User: The target is glycerol-3-phosphate dehydrogenase [NAD(P)+] from Synergistota: MSRITVFGGGSWGTALALSAARSGHSVLIWCRREEQAAAINSERRNPDYLQSAELPGTVSATSDAGLAASFSSNWVLALPTQSLRAFLPFIRPLFQPGREICNLAKGIEIGTGARVSEIVDELLPGCEYTVLSGPSFAAEVARGLPTALAAASRRRESARLWQSMLNARTLRVYTSQDVAGVETGGAVKNIMAIASGMALALGLGDNARAALVSRGLAEIMRLGEALGAHPQTLAGLTGMGDLVLTCYSEQSRNFRLGAALGRGLSLEDAQRQVGQTAEGAFTARAVVECAGRLSVDMPISLGVNRLLYEGSSPQEELDRLVSRDAKEEYPPDMMWGSSRAKLPKRERDV

The starting design is a 92-residue minibinder: MDKEERDRNLSLFFLRMLKFTFDPRENPPDNPELFENLRKEMEEILEPLEKLSDGTDDEDFKLVLRYAKKFFDEMEEFLKKAKDDDDDDDDN

Computed backbone of the complex, before any changes:
Amino acid sequence: MSRITVFGGGSWGTALALSAARSGHSVLIWCRREEQAAAINSERRNPDYLQSAELPGTVSATSDAGLAASFSSNWVLALPTQSLRAFLPFIRPLFQPGREICNLAKGIEIGTGARVSEIVDELLPGCEYTVLSGPSFAAEVARGLPTALAAASRRRESARLWQSMLNARTLRVYTSQDVAGVETGGAVKNIMAIASGMALALGLGDNARAALVSRGLAEIMRLGEALGAHPQTLAGLTGMGDLVLTCYSEQSRNFRLGAALGRGLSLEDAQRQVGQTAEGAFTARAVVECAGRLSVDMPISLGVNRLLYEGSSPQEELDRLVSRDAKEEYPPDMMWGSSRAKLPKRERDV
Amino acid sequence: MDKEERDRNLSLFFLRMLKFTFDPRENPPDNPELFENLRKEMEEILEPLEKLSDGTDDEDFKLVLRYAKKFFDEMEEFLKKAKDDDDDDDDN
């Protein structure tokens, strides 16, 4: 039995707390809003996230960051990537070198291009940093459905610590030392989820989704190699595995954001319709900035960024990708039109 | 094999990789038939894709296939070690 502090009362923070409590750990969730913490304590439910899940009595909540920080030496960061630089100085006075930090966020900081490990190393120097990532949805973890995650830390003992605390009958935690690879895979797959949702809304079918997974994995691999990731990490659980789950599942908030954009909603209206933070929108800008500095070719990610922030339409970005593929495989003068001038035959099987 | 079928087969390979990697209820020594069947399916998918690699200009396909091959080779080595350890423990 261990004590675990979770900074953040969102879906993942709540799901992790619930899973850890089922394993016999005591968990204190820090919530920014006092009313959220009070509701968790009195009603045994998070009023804003995973509302149908009843929280065991070993899960408590507070809005007092000092109390949360002093509750344990095992700190989980379940906050949005873009919020961390503002938040971490707030708990810095209670931090000590050697503290175990486990990050759940899957993003890259806008403007700096920093991965979460780099933000944490800067603001909490001397911590033992672990990132927890993989093909999982908070609602499924909360329901106790089978899930696998990777815990990656430069220090093997830290990865094994989180594996030991978080392993459960239905949650398998694998260890890795490739922090950069795990963080890169987790960040970029959210962009591909947006693209996948958009492709569905445009009516492109399963063949387009398979091509997107293939092309998206190549983008993850190119960026990851430029950032020093190990190839096996990018092809495994936190790269290809997370990408496939995300692109083939309509549960993802990023997928739903992409679908709303593909139907023609503005970014603001699409985010409102999704109702919860879809980090892929912020990550797309950060990744494109990073790829530009590293001269990494990421055409799908670039197209998502243009759609989100530069006024392009879903059809324009589809056309751009189709033109690129045709140029690489067929000369443009061999493109359809003329050589396929016959009208399509009516098909019994589509 | 056309481009659409190639991409679908590559995605299928990675879905099998997910099943090999992600099922927390299964371990190779405890269910050797499951993992051998997965290995065999993945090999049958991978072999035709490897033959296409030399005949295409598609750099994304070649990159992704290279990593799929690395994963497959590591999986085979892992399964071989698991079998060898099990045989040694039986010490007949």

Where do they meet?

Reply: The site is mostly helical. Binder helices 1 and 3 cover a hydrophobic patch including target Leu217, Met221, Leu237, Met240 and Val244. Around it, binder Asp60 forms salt bridges with target Arg215 and Arg222, and binder Lys3 with target Asp325 and Glu329. All structures and outcomes here are computed, not measured. Each mutant is compared with its parent, the best binder so far.

User: What does Arg8Trp + Leu10Tyr + Glu26Pro do?

Reply: It is predicted to be deleterious and is dropped. In the parent's helix 1, Arg8 hydrogen-bonds to target Asn207, while Leu10 and Glu26 graze the surface. The mutant cannot be placed reliably, so a lost bond, added bulk and helix strain from proline are only possibilities.

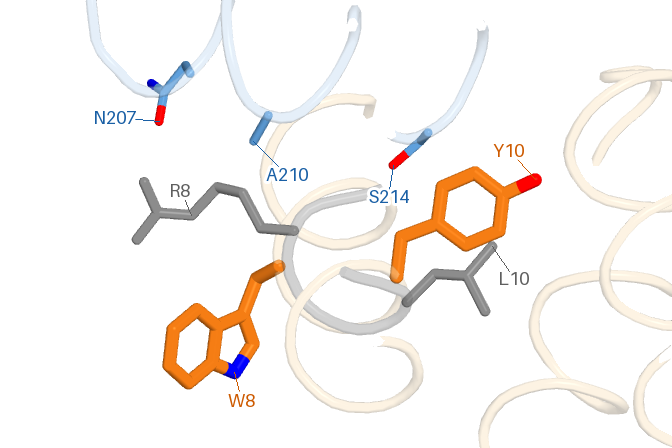
Arg8Trp + Leu10Tyr near target Asn207 and Ser214, with old side chains gray, new ones orange and target residues blue. These views use one predicted model apiece and draw its polar contacts as dashes; a bond that most other predictions lack is treated as absent in the text.

User: And Lys3Leu + Ser11Ile?

Reply: Predicted binding is essentially unchanged, so the parent stays. Binder position 3 loses its salt bridges, while position 11 trades a hydrogen bond to the target backbone for nonpolar contact with target Ala210, Val213 and Met240. The binder shifts, and gains may offset losses.

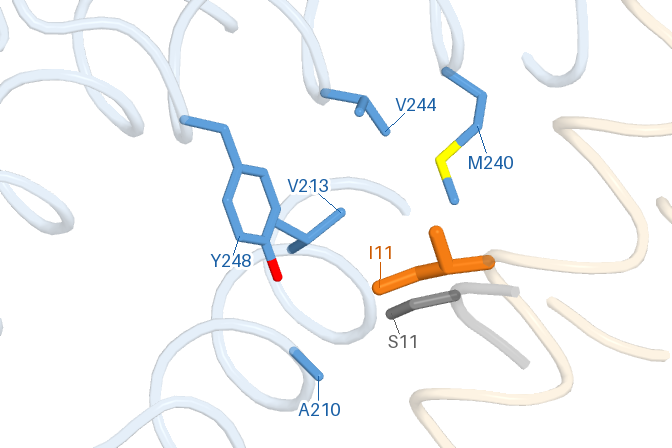
Ser11Ile beside target Ala210, Val213 and Met240.

User: What about Glu4Lys + Tyr67Trp?

Reply: This mutant underperforms in silico. The parent's Glu4 hydrogen-bonds to target Asn207, and its Tyr67, on helix 3, lies against target Met221 and Pro231 while bonding to Glu225. The new arrangement is uncertain, but tryptophan lacks the hydroxyl suited to that polar edge.

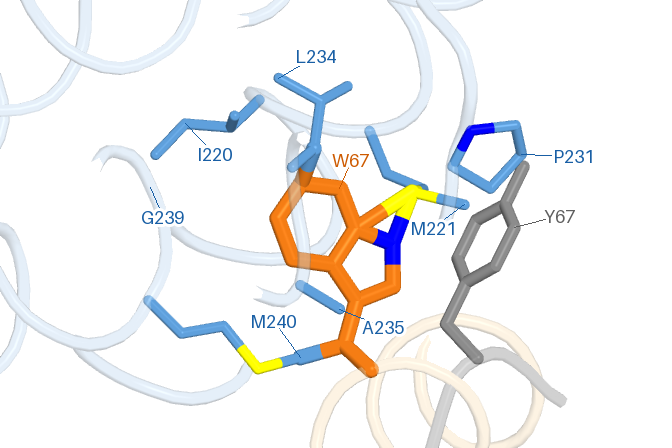
Tyr67Trp among target Met221, Pro231 and Ala235.

User: How does Asp7Glu + Tyr67Arg fare?

Reply: Predicted binding is reduced, with no dependable placement. Binder Asp7 rests against target Ala211, where a longer chain may fit poorly. Arginine could in principle pair with target Glu225, but it sacrifices the ring covering the neighboring hydrophobic surface.

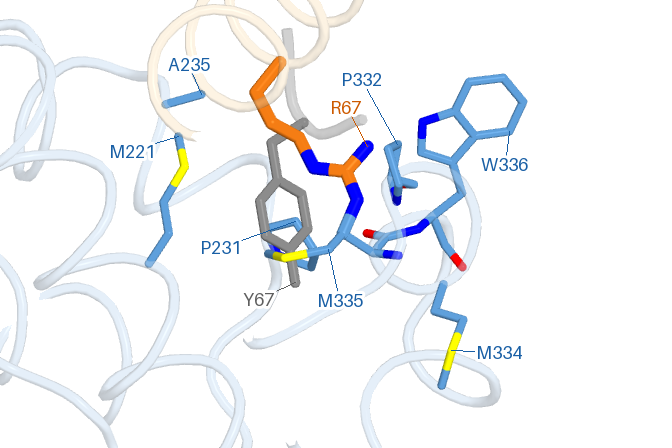
Tyr67Arg with target Met221, Pro231 and Ala235.

User: And Asp7Ile + Arg8Glu?

Reply: The pair is predicted to be deleterious, leaving the starting design as parent. The mutant's contacts are unclear, though removing binder Arg8 may again cost the hydrogen bond to target Asn207.

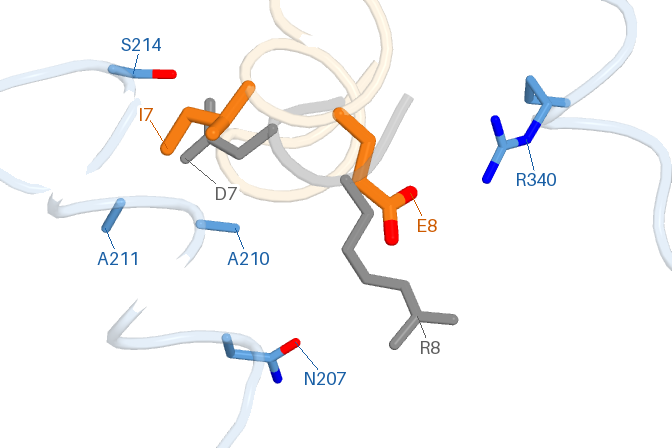
Asp7Ile + Arg8Glu near target Asn207 and Ala211.

User: What happens with Thr21Val + Arg25Met?

Reply: Predicted binding is improved, and this becomes the parent. On helix 1, binder Val21 keeps contact with target Leu237, though the backbone hydrogen bond to target Tyr174 disappears. Binder Arg25 only skimmed the surface, whereas methionine settles against target Pro146, Leu171 and Arg172. An uncharged chain plausibly suits that partly nonpolar, positive patch, but neither replacement is tested alone.

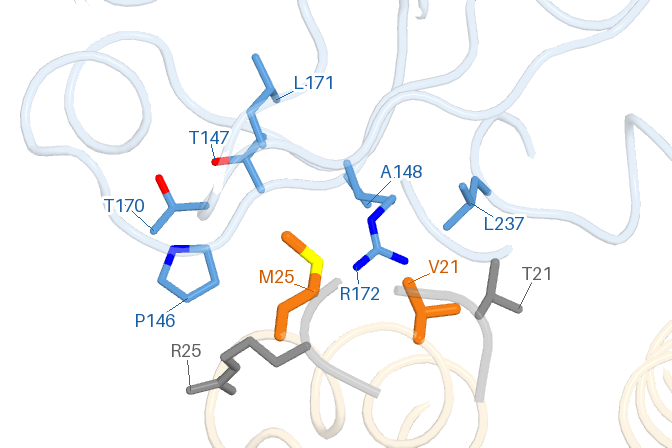
Thr21Val + Arg25Met with target Pro146, Arg172 and Leu237.

User: What about Arg6Phe + Val64Met?

Reply: It is predicted to be strongly deleterious. The parent's Arg6 is peripheral, but its Val64 fits against target Leu217 and Ala218. Methionine might crowd that helix, though no trustworthy structure confirms this.

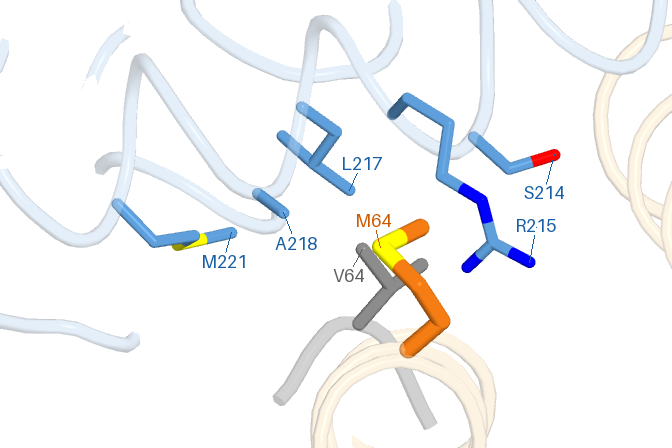
Val64Met beside target Leu217 and Ala218.

User: And Lys3Gln + Asp7Glu + Val21Ile?

Reply: It underperforms in silico, with its placement unresolved. In the parent, Lys3 pairs with target Asp325, Asp7 bonds to target Ser214 and Arg215, and Val21 meets target Leu237. Removing the charge or lengthening the other chains could disturb these contacts.

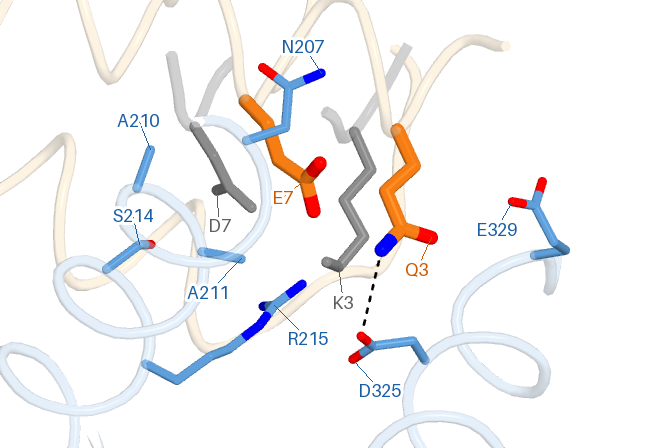
Lys3Gln + Asp7Glu near target Ser214, Arg215 and Asp325.

User: How does Lys70Ile + Glu74Gln do?

Reply: Predicted binding is greatly improved, and both replacements carry forward. On helix 3, binder Lys70 touched target Pro231, while isoleucine lies against target Gln232 and Ala235. Binder position 74 keeps its contact with target Gln232. This uncharged stretch may prefer uncharged partners, though the credit cannot be divided. Elsewhere, binder Ser11 switches its hydrogen bond to target Tyr248.

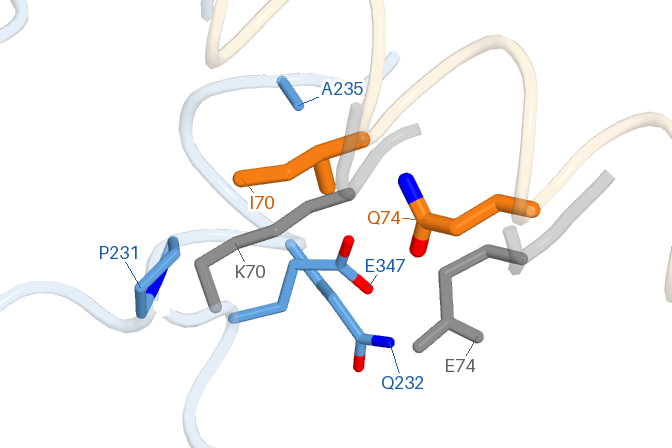
Lys70Ile + Glu74Gln with target Pro231, Gln232 and Ala235.

User: What does Lys62Arg + Phe71Gln give?

Reply: Predicted binding is reduced. Binder position 62 has no lasting target contact either way. Binder Phe71 brushes target Ala235 and Met240, and glutamine sits against that methionine, perhaps a poor setting for a polar amide. The bond to target Tyr248 is also lost.

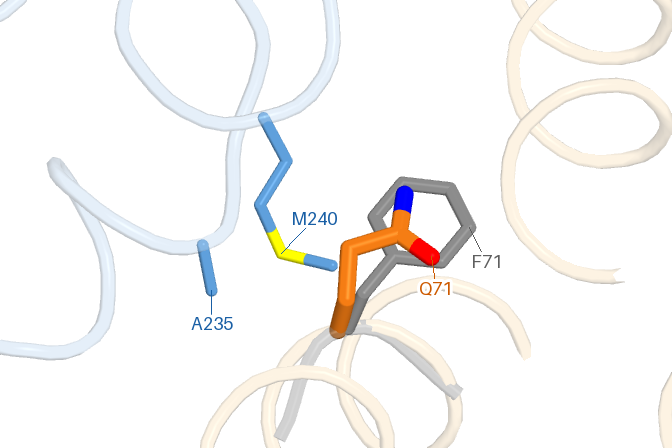
Phe71Gln beside target Ala235 and Met240.

User: And Ser11Ala + Glu26Asp + Asp85Lys?

Reply: It is predicted to be neutral and is not kept. Binder Ala11 still meets target Ala210 but cannot bond to Tyr248, suggesting that bond is dispensable. Binder positions 26 and 85 have little or no contact before or after.

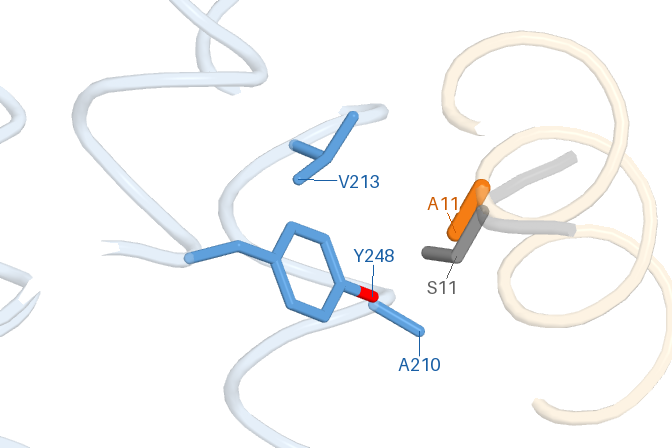
Ser11Ala near target Ala210 and Tyr248.

User: What about Met17Leu + Lys62Arg + Ala68Met?

Reply: This mutant outperforms the parent in silico and replaces it. Binder Leu17 keeps target Met240 and adds Val244, while binder Met68 engages the same Met240, which alanine scarcely reached. Binder Arg62 makes no steady contact. Fuller hydrophobic packing from both helices is a likely explanation, although the whole binder also shifts.

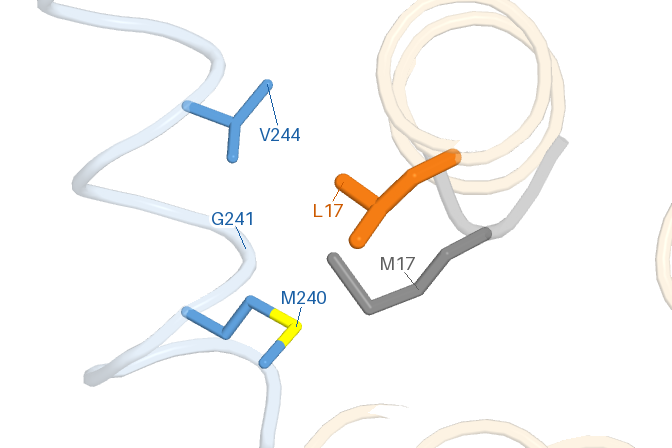
Met17Leu with target Met240, Gly241 and Val244.

User: How does Ser11Ala + Pro24Met fare?

Reply: Predicted binding is sharply reduced. Binder position 11 makes only glancing contact before and after, and position 24 nothing steady, so local contacts do not explain it. The binder moves, possibly because losing proline alters its backbone.

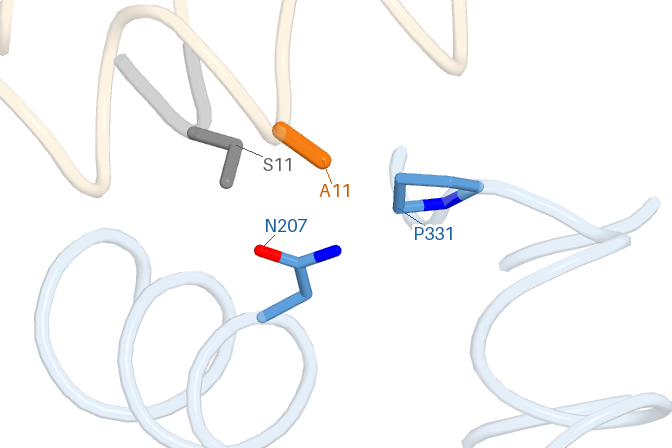
Ser11Ala near target Asn207 and Pro331, with the old binder overlaid on the new pose.

User: And Glu26Asp + Phe71Gln?

Reply: It underperforms badly in silico and cannot be positioned with confidence. The parent's Glu26 contacts target Pro146, and its Phe71 covers target Ala235. This second setback involving glutamine suggests that binder position 71 prefers a nonpolar side chain.

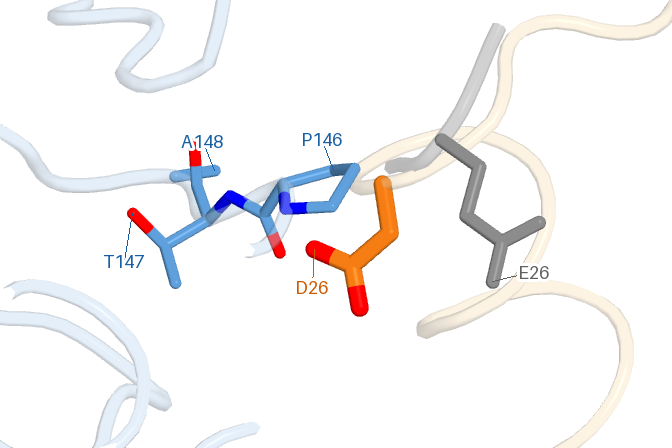
Glu26Asp near target Pro146 and Ala148, with the mutant overlaid on the parent's pose.

User: What happens with Phe13Val + Leu63Val + Phe71Leu?

Reply: It is predicted to be strongly deleterious. In the parent, Phe13 grazes target Met240, Leu63 meets target Ala218 and Met221, and Phe71 meets target Ala235. Shrinking them all may leave gaps at the interface or within the binder, but the resulting geometry is uncertain.

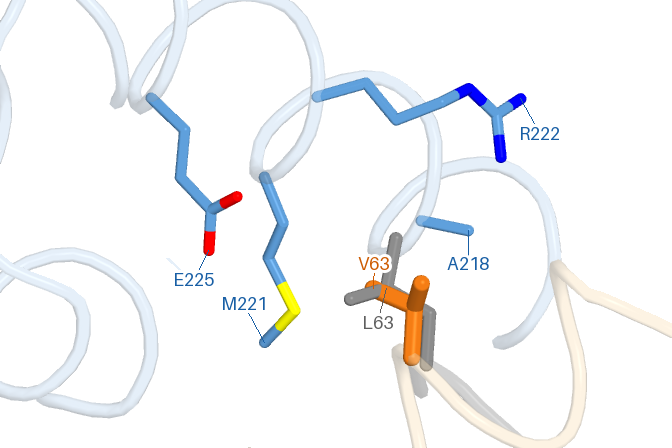
Leu63Val beside target Ala218 and Met221.

User: And Phe22Tyr + Glu26Asp?

Reply: Predicted binding is about unchanged, and the parent stays. Binder position 22 goes from skimming target Glu140 to resting on Leu245, without evident benefit. Binder Asp26 retains target Pro146, which points toward Phe71Gln as the problem in the earlier pairing.

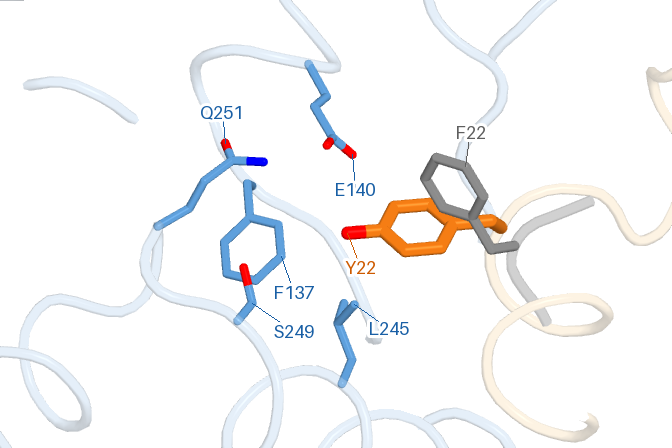
Phe22Tyr near target Glu140 and Leu245.

User: Which design comes out best?

Reply: The one carrying Met17Leu + Thr21Val + Arg25Met + Lys62Arg + Ala68Met + Lys70Ile + Glu74Gln. Its predicted binding is greatly improved over the start, and its interface is modelled with confidence.

Its sequence is: MDKEERDRNLSLFFLRLLKFVFDPMENPPDNPELFENLRKEMEEILEPLEKLSDGTDDEDFRLVLRYMKIFFDQMEEFLKKAKDDDDDDDDN

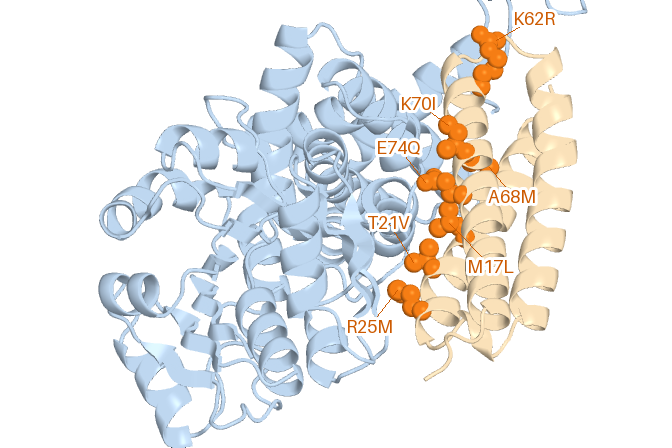
The whole final complex, with the target pale blue, the binder pale orange and side chains that differ from the start as orange spheres.

User: What does this target want from a binder?

Reply: The predictions favor broad hydrophobic coverage. Binder Phe14, Leu17, Leu18 and Met68 cover the region around target Met240 and Val244, while binder Leu63 and Val64 fit around target Ala218. Toward the edges, they favor uncharged residues: binder Val21 and Met25 by target Pro135 and Pro146, and binder Ile70 and Gln74 by target Gln232. The best design also retains acidic Asp58 and Asp60 facing target Arg215, and Tyr67 bonding to target Glu225.

Because replacements come in groups, individual warnings are tentative. The predictions disfavor mutants that replace binder Tyr67, Phe71, Asp7, Arg8 or Pro24, shrink Leu63 or enlarge Val64. They favor filling out nonpolar contact while preserving those aromatic residues and the charge pairs around the patch.